Biochemist: The target is a hemerythrin-like domain-containing protein from an unclassified Azospirillum: MHVGLRVIRDEHRTLAAVVDGLSVLAQRMAGGQDRPDFPLLEAIIAYIEGFPARLHHPKEDSVLFPAVQRRTRDLDDTIAELHRQHEEDYERVTRLRAGLARWQADPAEAAAFAADARDYARFTMHHMTIEESRILHALPALLTEEDWTEIDRAFDANQDPMTAPELTSDYAKLFQRIVLLAPAPVGLG

The starting minibinder is: MTKKEEKLFKELKKYFKKEGIKLSEKQMKEVKKEFPSLVKNFMENNEIEMVALIVMYFLDSKE

Here is the predicted structure of the unmutated complex.
């Protein structure tokens, strides 16, 4: 398996664990099973604002999807929808940030934030399911070795702060908590 | 499969049909066979989108 494909799938798996963890933690904190931990929720949202939007999605939009479109027109509608969902992700993450701030100022906002976090996790998992099933499945038969060289370079494994070998202690603690919550094979759960 | 697992598998098939996700006959048989194991650790609030993604990861591992 090409390195770029493994990196894409690893980034998807990490993001799935993170958004599932956000949803589960928000529900538990809003429901009173856990004490609210706003620094933790802020760290999760900061990761989501940074890595998917700044590193993962642009590599898909600027390298992966164009490579697919050079080889076939059959996935153009799917790619257009996935690109639209990358834009929708920005709006949803902005709403999550605002909702967290409202909850910090008013405990009555907890349930609304938890609902938004759950909806975001569902949106993100759906997005990745479409990419996995329609785009990534097709790549081995579709792409040339030149395409793979370009993709392998763009999807360098050291870019994800959650899985990078040089993890900061903040992200290491975050990842440990999240991985224990997510069900296998997404997490260790 | 339990009644709960059968209901969830039915929901998964509806999701795949709605989203235009096409699995081969072989892939669908493999997913159905392993489905109890794939959803074993799910909480009561199993989101169909998460189930679908787990199934995709399972199918990737068969490559």

Structural biologist: Every structure and binding outcome here is computed rather than measured.

Biochemist: What does I21->L + E47->R + L53->F do to the binder?

Structural biologist: Predicted binding is greatly reduced. Binder I21 originally meets target I130 and S133, E47 pairs with target R118 and R122, and L53 rests on target M125 and M128. The variant cannot be placed reliably, so repulsion between arginines is only one possible cause.

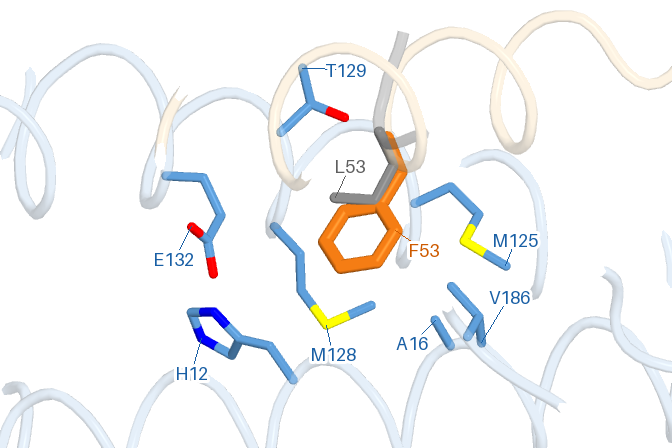
L53->F near target M125 and M128, with the old side chain gray, the new orange and target residues blue. Dashes in these pictures mark polar contacts in a single prediction; only those that persist from model to model count as bonds in the text.

Biochemist: And F42->V + E49->T + M50->R?

Structural biologist: It underperforms in silico. R50, in binder helix 3, gains a salt bridge to target D20, but T49 loses the one to target R122, and positions 42 and 50 both leave target P183. The losses may outweigh the gain.

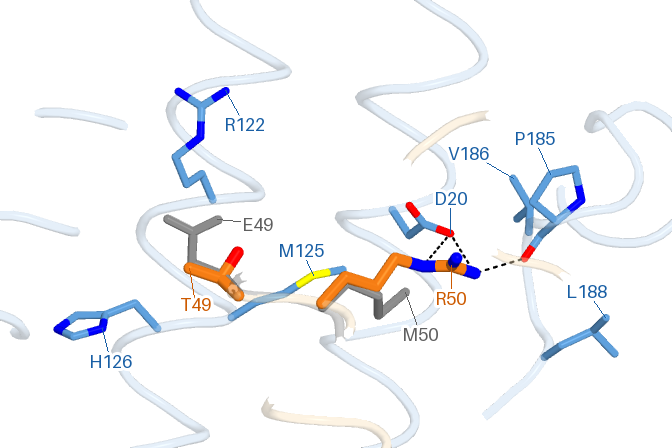
M50->R + E49->T near target D20, R122 and M125.

Biochemist: What about L53->Y alone?

Structural biologist: Predicted binding is essentially unchanged, so the start remains the incumbent, our best so far. Tyrosine keeps leucine's partners and adds hydrogen bonds with target R13's backbone and T129. Binder E49, M50 and M56 lose some packing, perhaps cancelling the benefit.

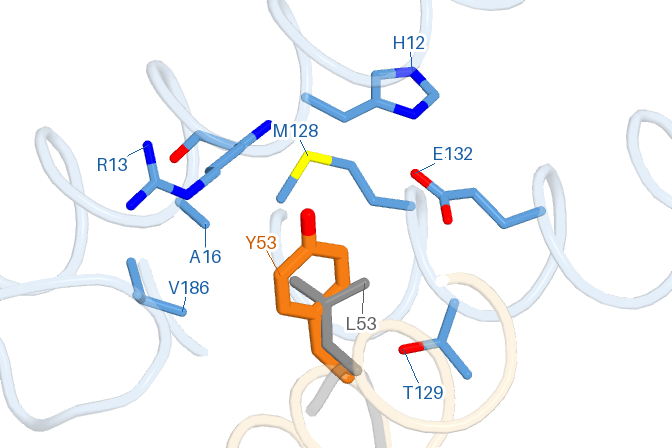
L53->Y near target R13, A16 and M128.

Biochemist: How does I21->M + E47->G + E49->L fare?

Structural biologist: It is far less likely to bind, by the model, and has no trustworthy placement. Both glutamates that pair with target R122 are removed, which plausibly matters, though the replacements cannot be separated.

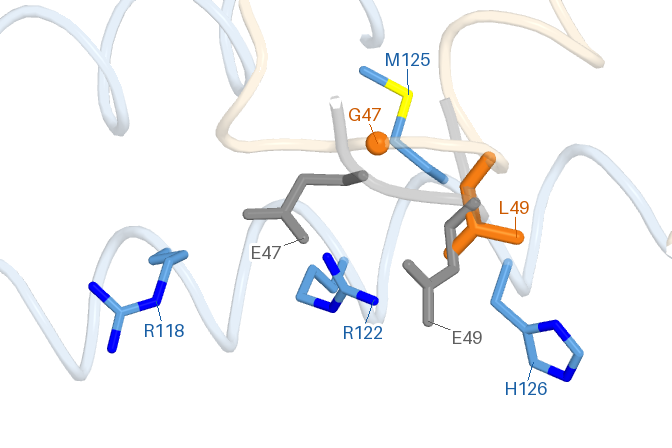
E49->L + E47->G near target R118, R122 and H126.

Biochemist: And E49->D?

Structural biologist: That is predicted to be very harmful. Binder E49 lies against target R122, M125 and H126, forming a salt bridge with the arginine. Aspartate keeps the charge yet yields no dependable complex, suggesting that glutamate's length matters.

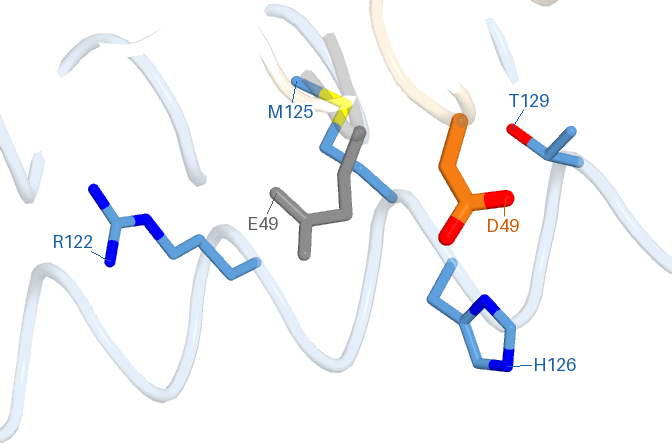
E49->D near target R122, M125 and H126.

Biochemist: What comes of E47->S + M56->Y + D60->Y?

Structural biologist: The modelled interface deteriorates sharply. Y60 hydrogen-bonds to target E132's backbone, but Y56 loses methionine's contact with that residue. Positions 47 and 60 also give up salt bridges to target R118, R122 and R9, a likely cost.

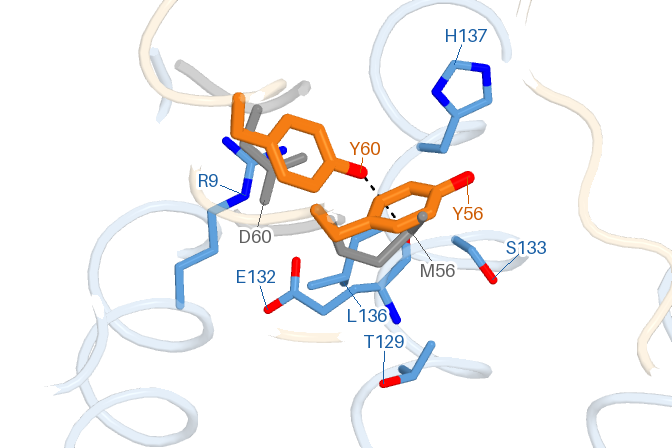
D60->Y + M56->Y near target R9, E132 and S133.

Biochemist: And E47->W by itself?

Structural biologist: It underperforms badly in silico, with no clear binding position. A bulky ring in this binder loop may fit poorly where glutamate pairs with target R118 and R122.

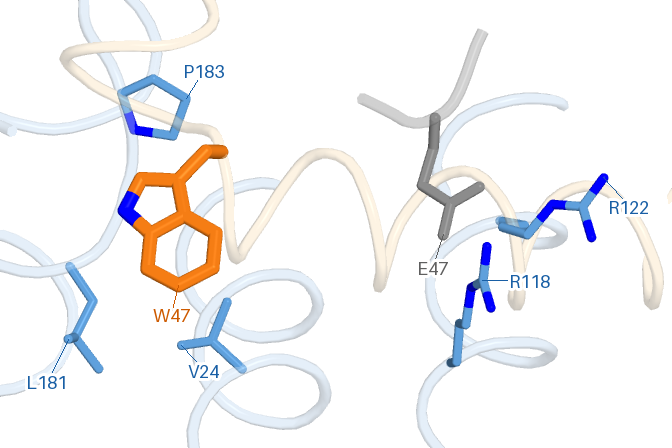
E47->W, overlaid on the earlier design's pose, near target R118 and R122.

Biochemist: What about N46->R?

Structural biologist: The modelled interface improves, making this design the incumbent. The loop asparagine has no lasting partner, whereas arginine reaches target V24, forms a salt bridge with target D20 and hydrogen-bonds to target L181's backbone. Its length and charge apparently outweigh binder M50 leaving target V186.

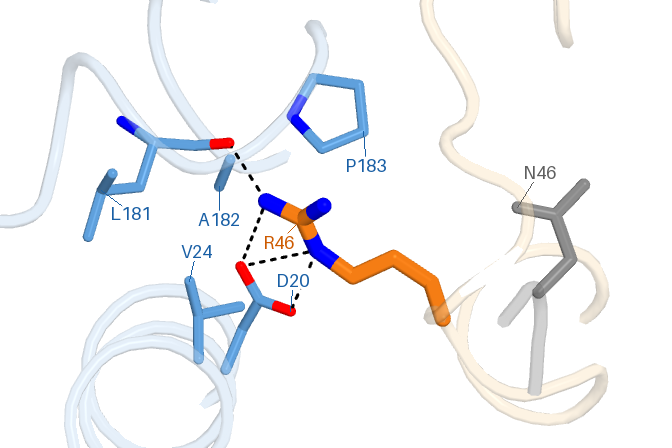
N46->R near target D20, V24 and L181.

Biochemist: How does N41->M + E47->D + D60->W compare?

Structural biologist: Predicted binding is reduced. M41 loses asparagine's glancing contacts, and D47 keeps a salt bridge only to target R118. W60 lies against target R9 and H137, but neither it nor binder E63 now pairs with R9's charge, which may explain the decline.

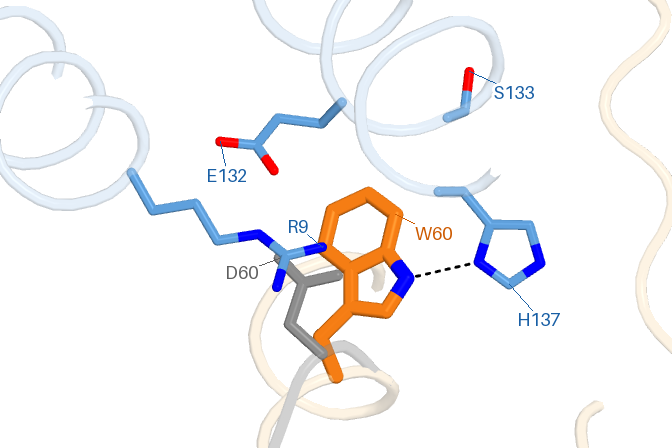
D60->W near target R9 and H137.

Biochemist: And M50->K + A52->G + Y57->T?

Structural biologist: It outperforms the incumbent in silico, and all three helix 3 replacements carry forward. K50 keeps contact with target M125 and takes over the salt bridge to target D20 from binder R46. G52, like alanine, only grazes target T129. T57 gives up tyrosine's hydrogen bonds to the target backbone at H12 and R13, and the binder shifts, bringing positions 53, 54 and 57 against target L188. No single replacement can be credited.

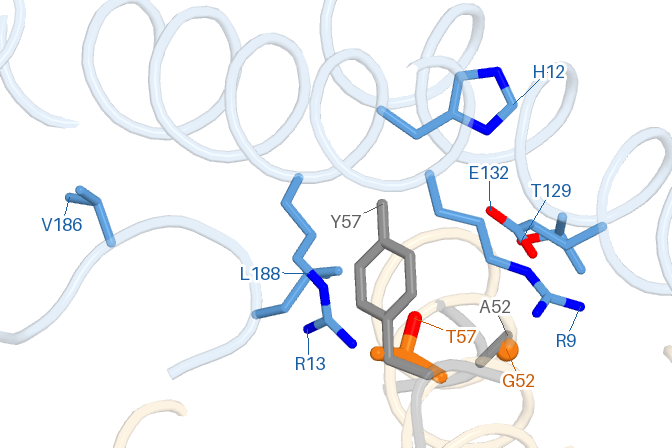
Y57->T + A52->G near target H12, R13, T129 and L188.

Biochemist: What happens with E47->N + D60->L + E63->L?

Structural biologist: This design is much less likely to bind, by the model, and finds no reliable pose. Binder D60 and E63 both pair with target R9, an attraction leucines cannot supply, and N47 removes the charge facing target R118 and R122.

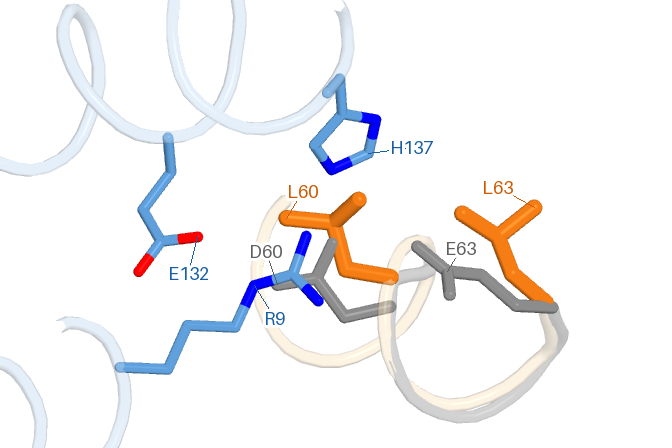
D60->L + E63->L, overlaid on the earlier design's pose, near target R9 and H137.

Biochemist: And E19->D + N45->E + E63->K?

Structural biologist: The modelled interface deteriorates greatly. D19, in helix 1, loses contact with target I130, and the previously unengaged position 45 brings negative charge near target D20. K63 trades the salt bridge with target R9 for a hydrogen bond to target H137, possibly a poor exchange.

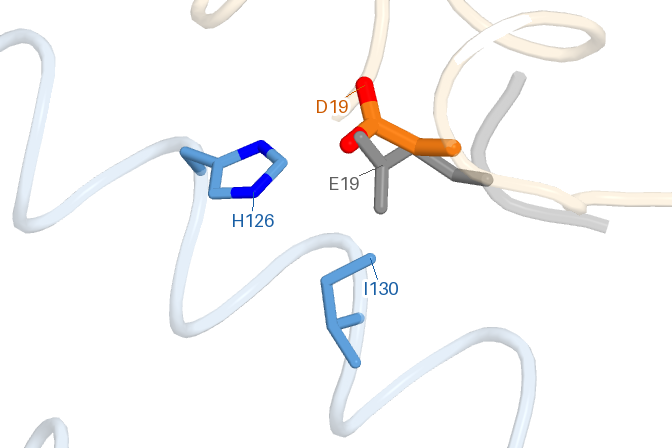
E19->D near target H126 and I130.

Biochemist: What about Y15->R + E47->D + E49->M?

Structural biologist: Together they are predicted to be very harmful, leaving the binder's placement uncertain. They remove the tyrosine that hydrogen-bonds to target H126 and alter both glutamates beside target R122, any of which could contribute.

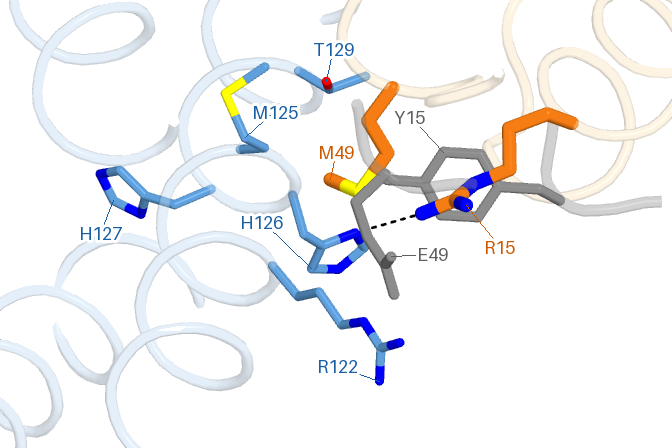
E49->M + Y15->R near target R122, H126 and T129.

Biochemist: And E49->A alone?

Structural biologist: Predicted binding is sharply reduced, and no convincing complex emerges. Alanine lacks both the charge to pair with target R122 and, presumably, the reach to cover target M125 and H126.

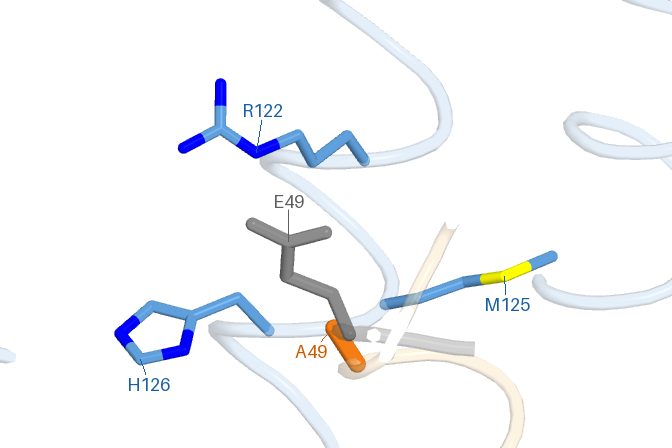
E49->A near target R122, M125 and H126.

Biochemist: How does N45->E + E47->N + L53->Y fare?

Structural biologist: The combination is predicted to be helpful and becomes the incumbent. Y53 keeps leucine's packing against target M125 and M128 while hydrogen-bonding to the target backbone at H12 and R13. Binder N41 and F42 also settle against target P183. These gains apparently offset N47's lost salt bridges and E45's closeness to target D20. Tyrosine 53 made little difference earlier; perhaps it now fills the role binder Y57 vacated, but this design does not isolate it.

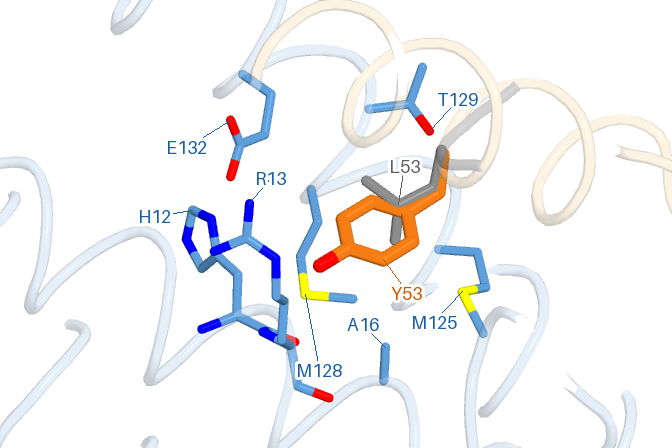
L53->Y near target H12, R13, M125 and M128.

Biochemist: And K50->F + M56->F + E63->R?

Structural biologist: It underperforms heavily in silico. F56 still touches target S133, but F50 loses the salt bridge to target D20, and R63 leaves target R9. Binder R46 pairs with D20 again, seemingly without making up the loss.

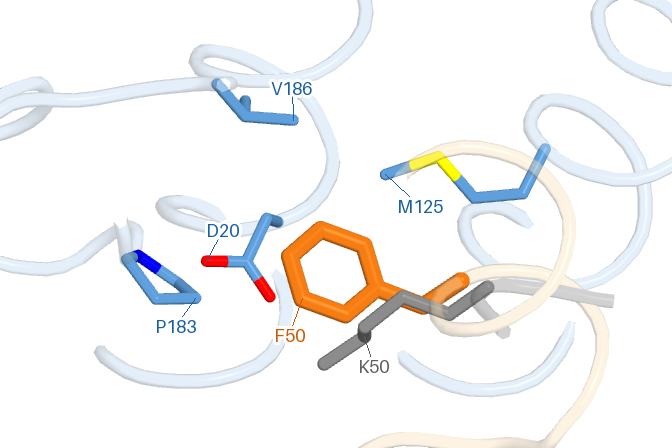
K50->F near target D20, M125 and P183.

Biochemist: What about E63->L alone?

Structural biologist: Predicted binding is greatly reduced. The binder's terminal glutamate forms a salt bridge with target R9, which leucine merely brushes. That suggests the charge pair matters even at the chain's end.

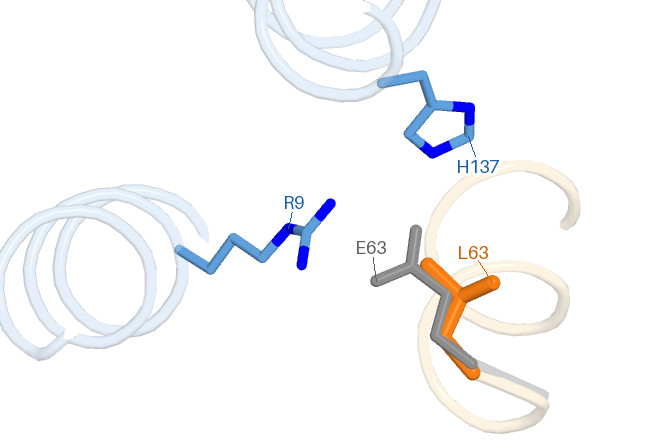
E63->L near target R9 and H137.

Biochemist: Which design is best overall?

Structural biologist: The one carrying N45->E + N46->R + E47->N + M50->K + A52->G + L53->Y + Y57->T. It far outperforms the start in silico, with a confidently modelled interface: MTKKEEKLFKELKKYFKKEGIKLSEKQMKEVKKEFPSLVKNFMEERNIEKVGYIVMTFLDSKE

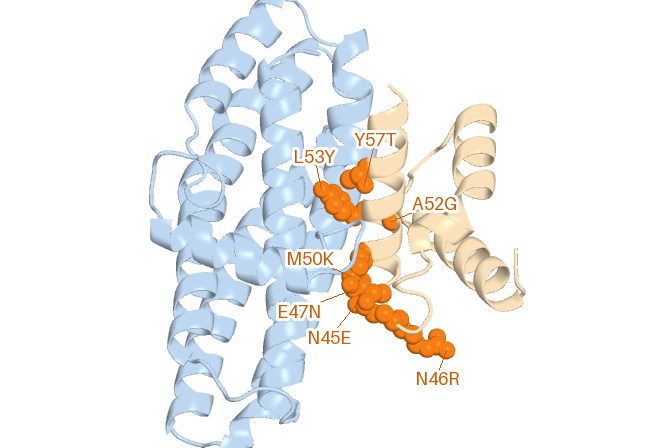
The final complex, with the target pale blue, the binder pale orange and side chains that differ from the start as orange spheres.

Biochemist: So what does this target want from a binder?

Structural biologist: The predictions favor glutamate at binder position 49, against target R122, M125 and H126, and at 63, paired with target R9, plus arginine at 46. Single replacements support all three, although R46 ends up contacting target R122 through a backbone hydrogen bond.

Combined replacements suggest aspartate at 60 for target R9, lysine at 50 for target D20, and tyrosine at 53, with a small residue at 57, to reach the target backbone at H12 and R13. Around these, binder Y15 and E19 cover target H126, while binder F42 and I54 offer nonpolar surface to the target's P183 to V186 loop.

The predictions discourage shortening E49, stripping the acids facing target R9, or putting tryptophan at 47, where asparagine can be tolerated.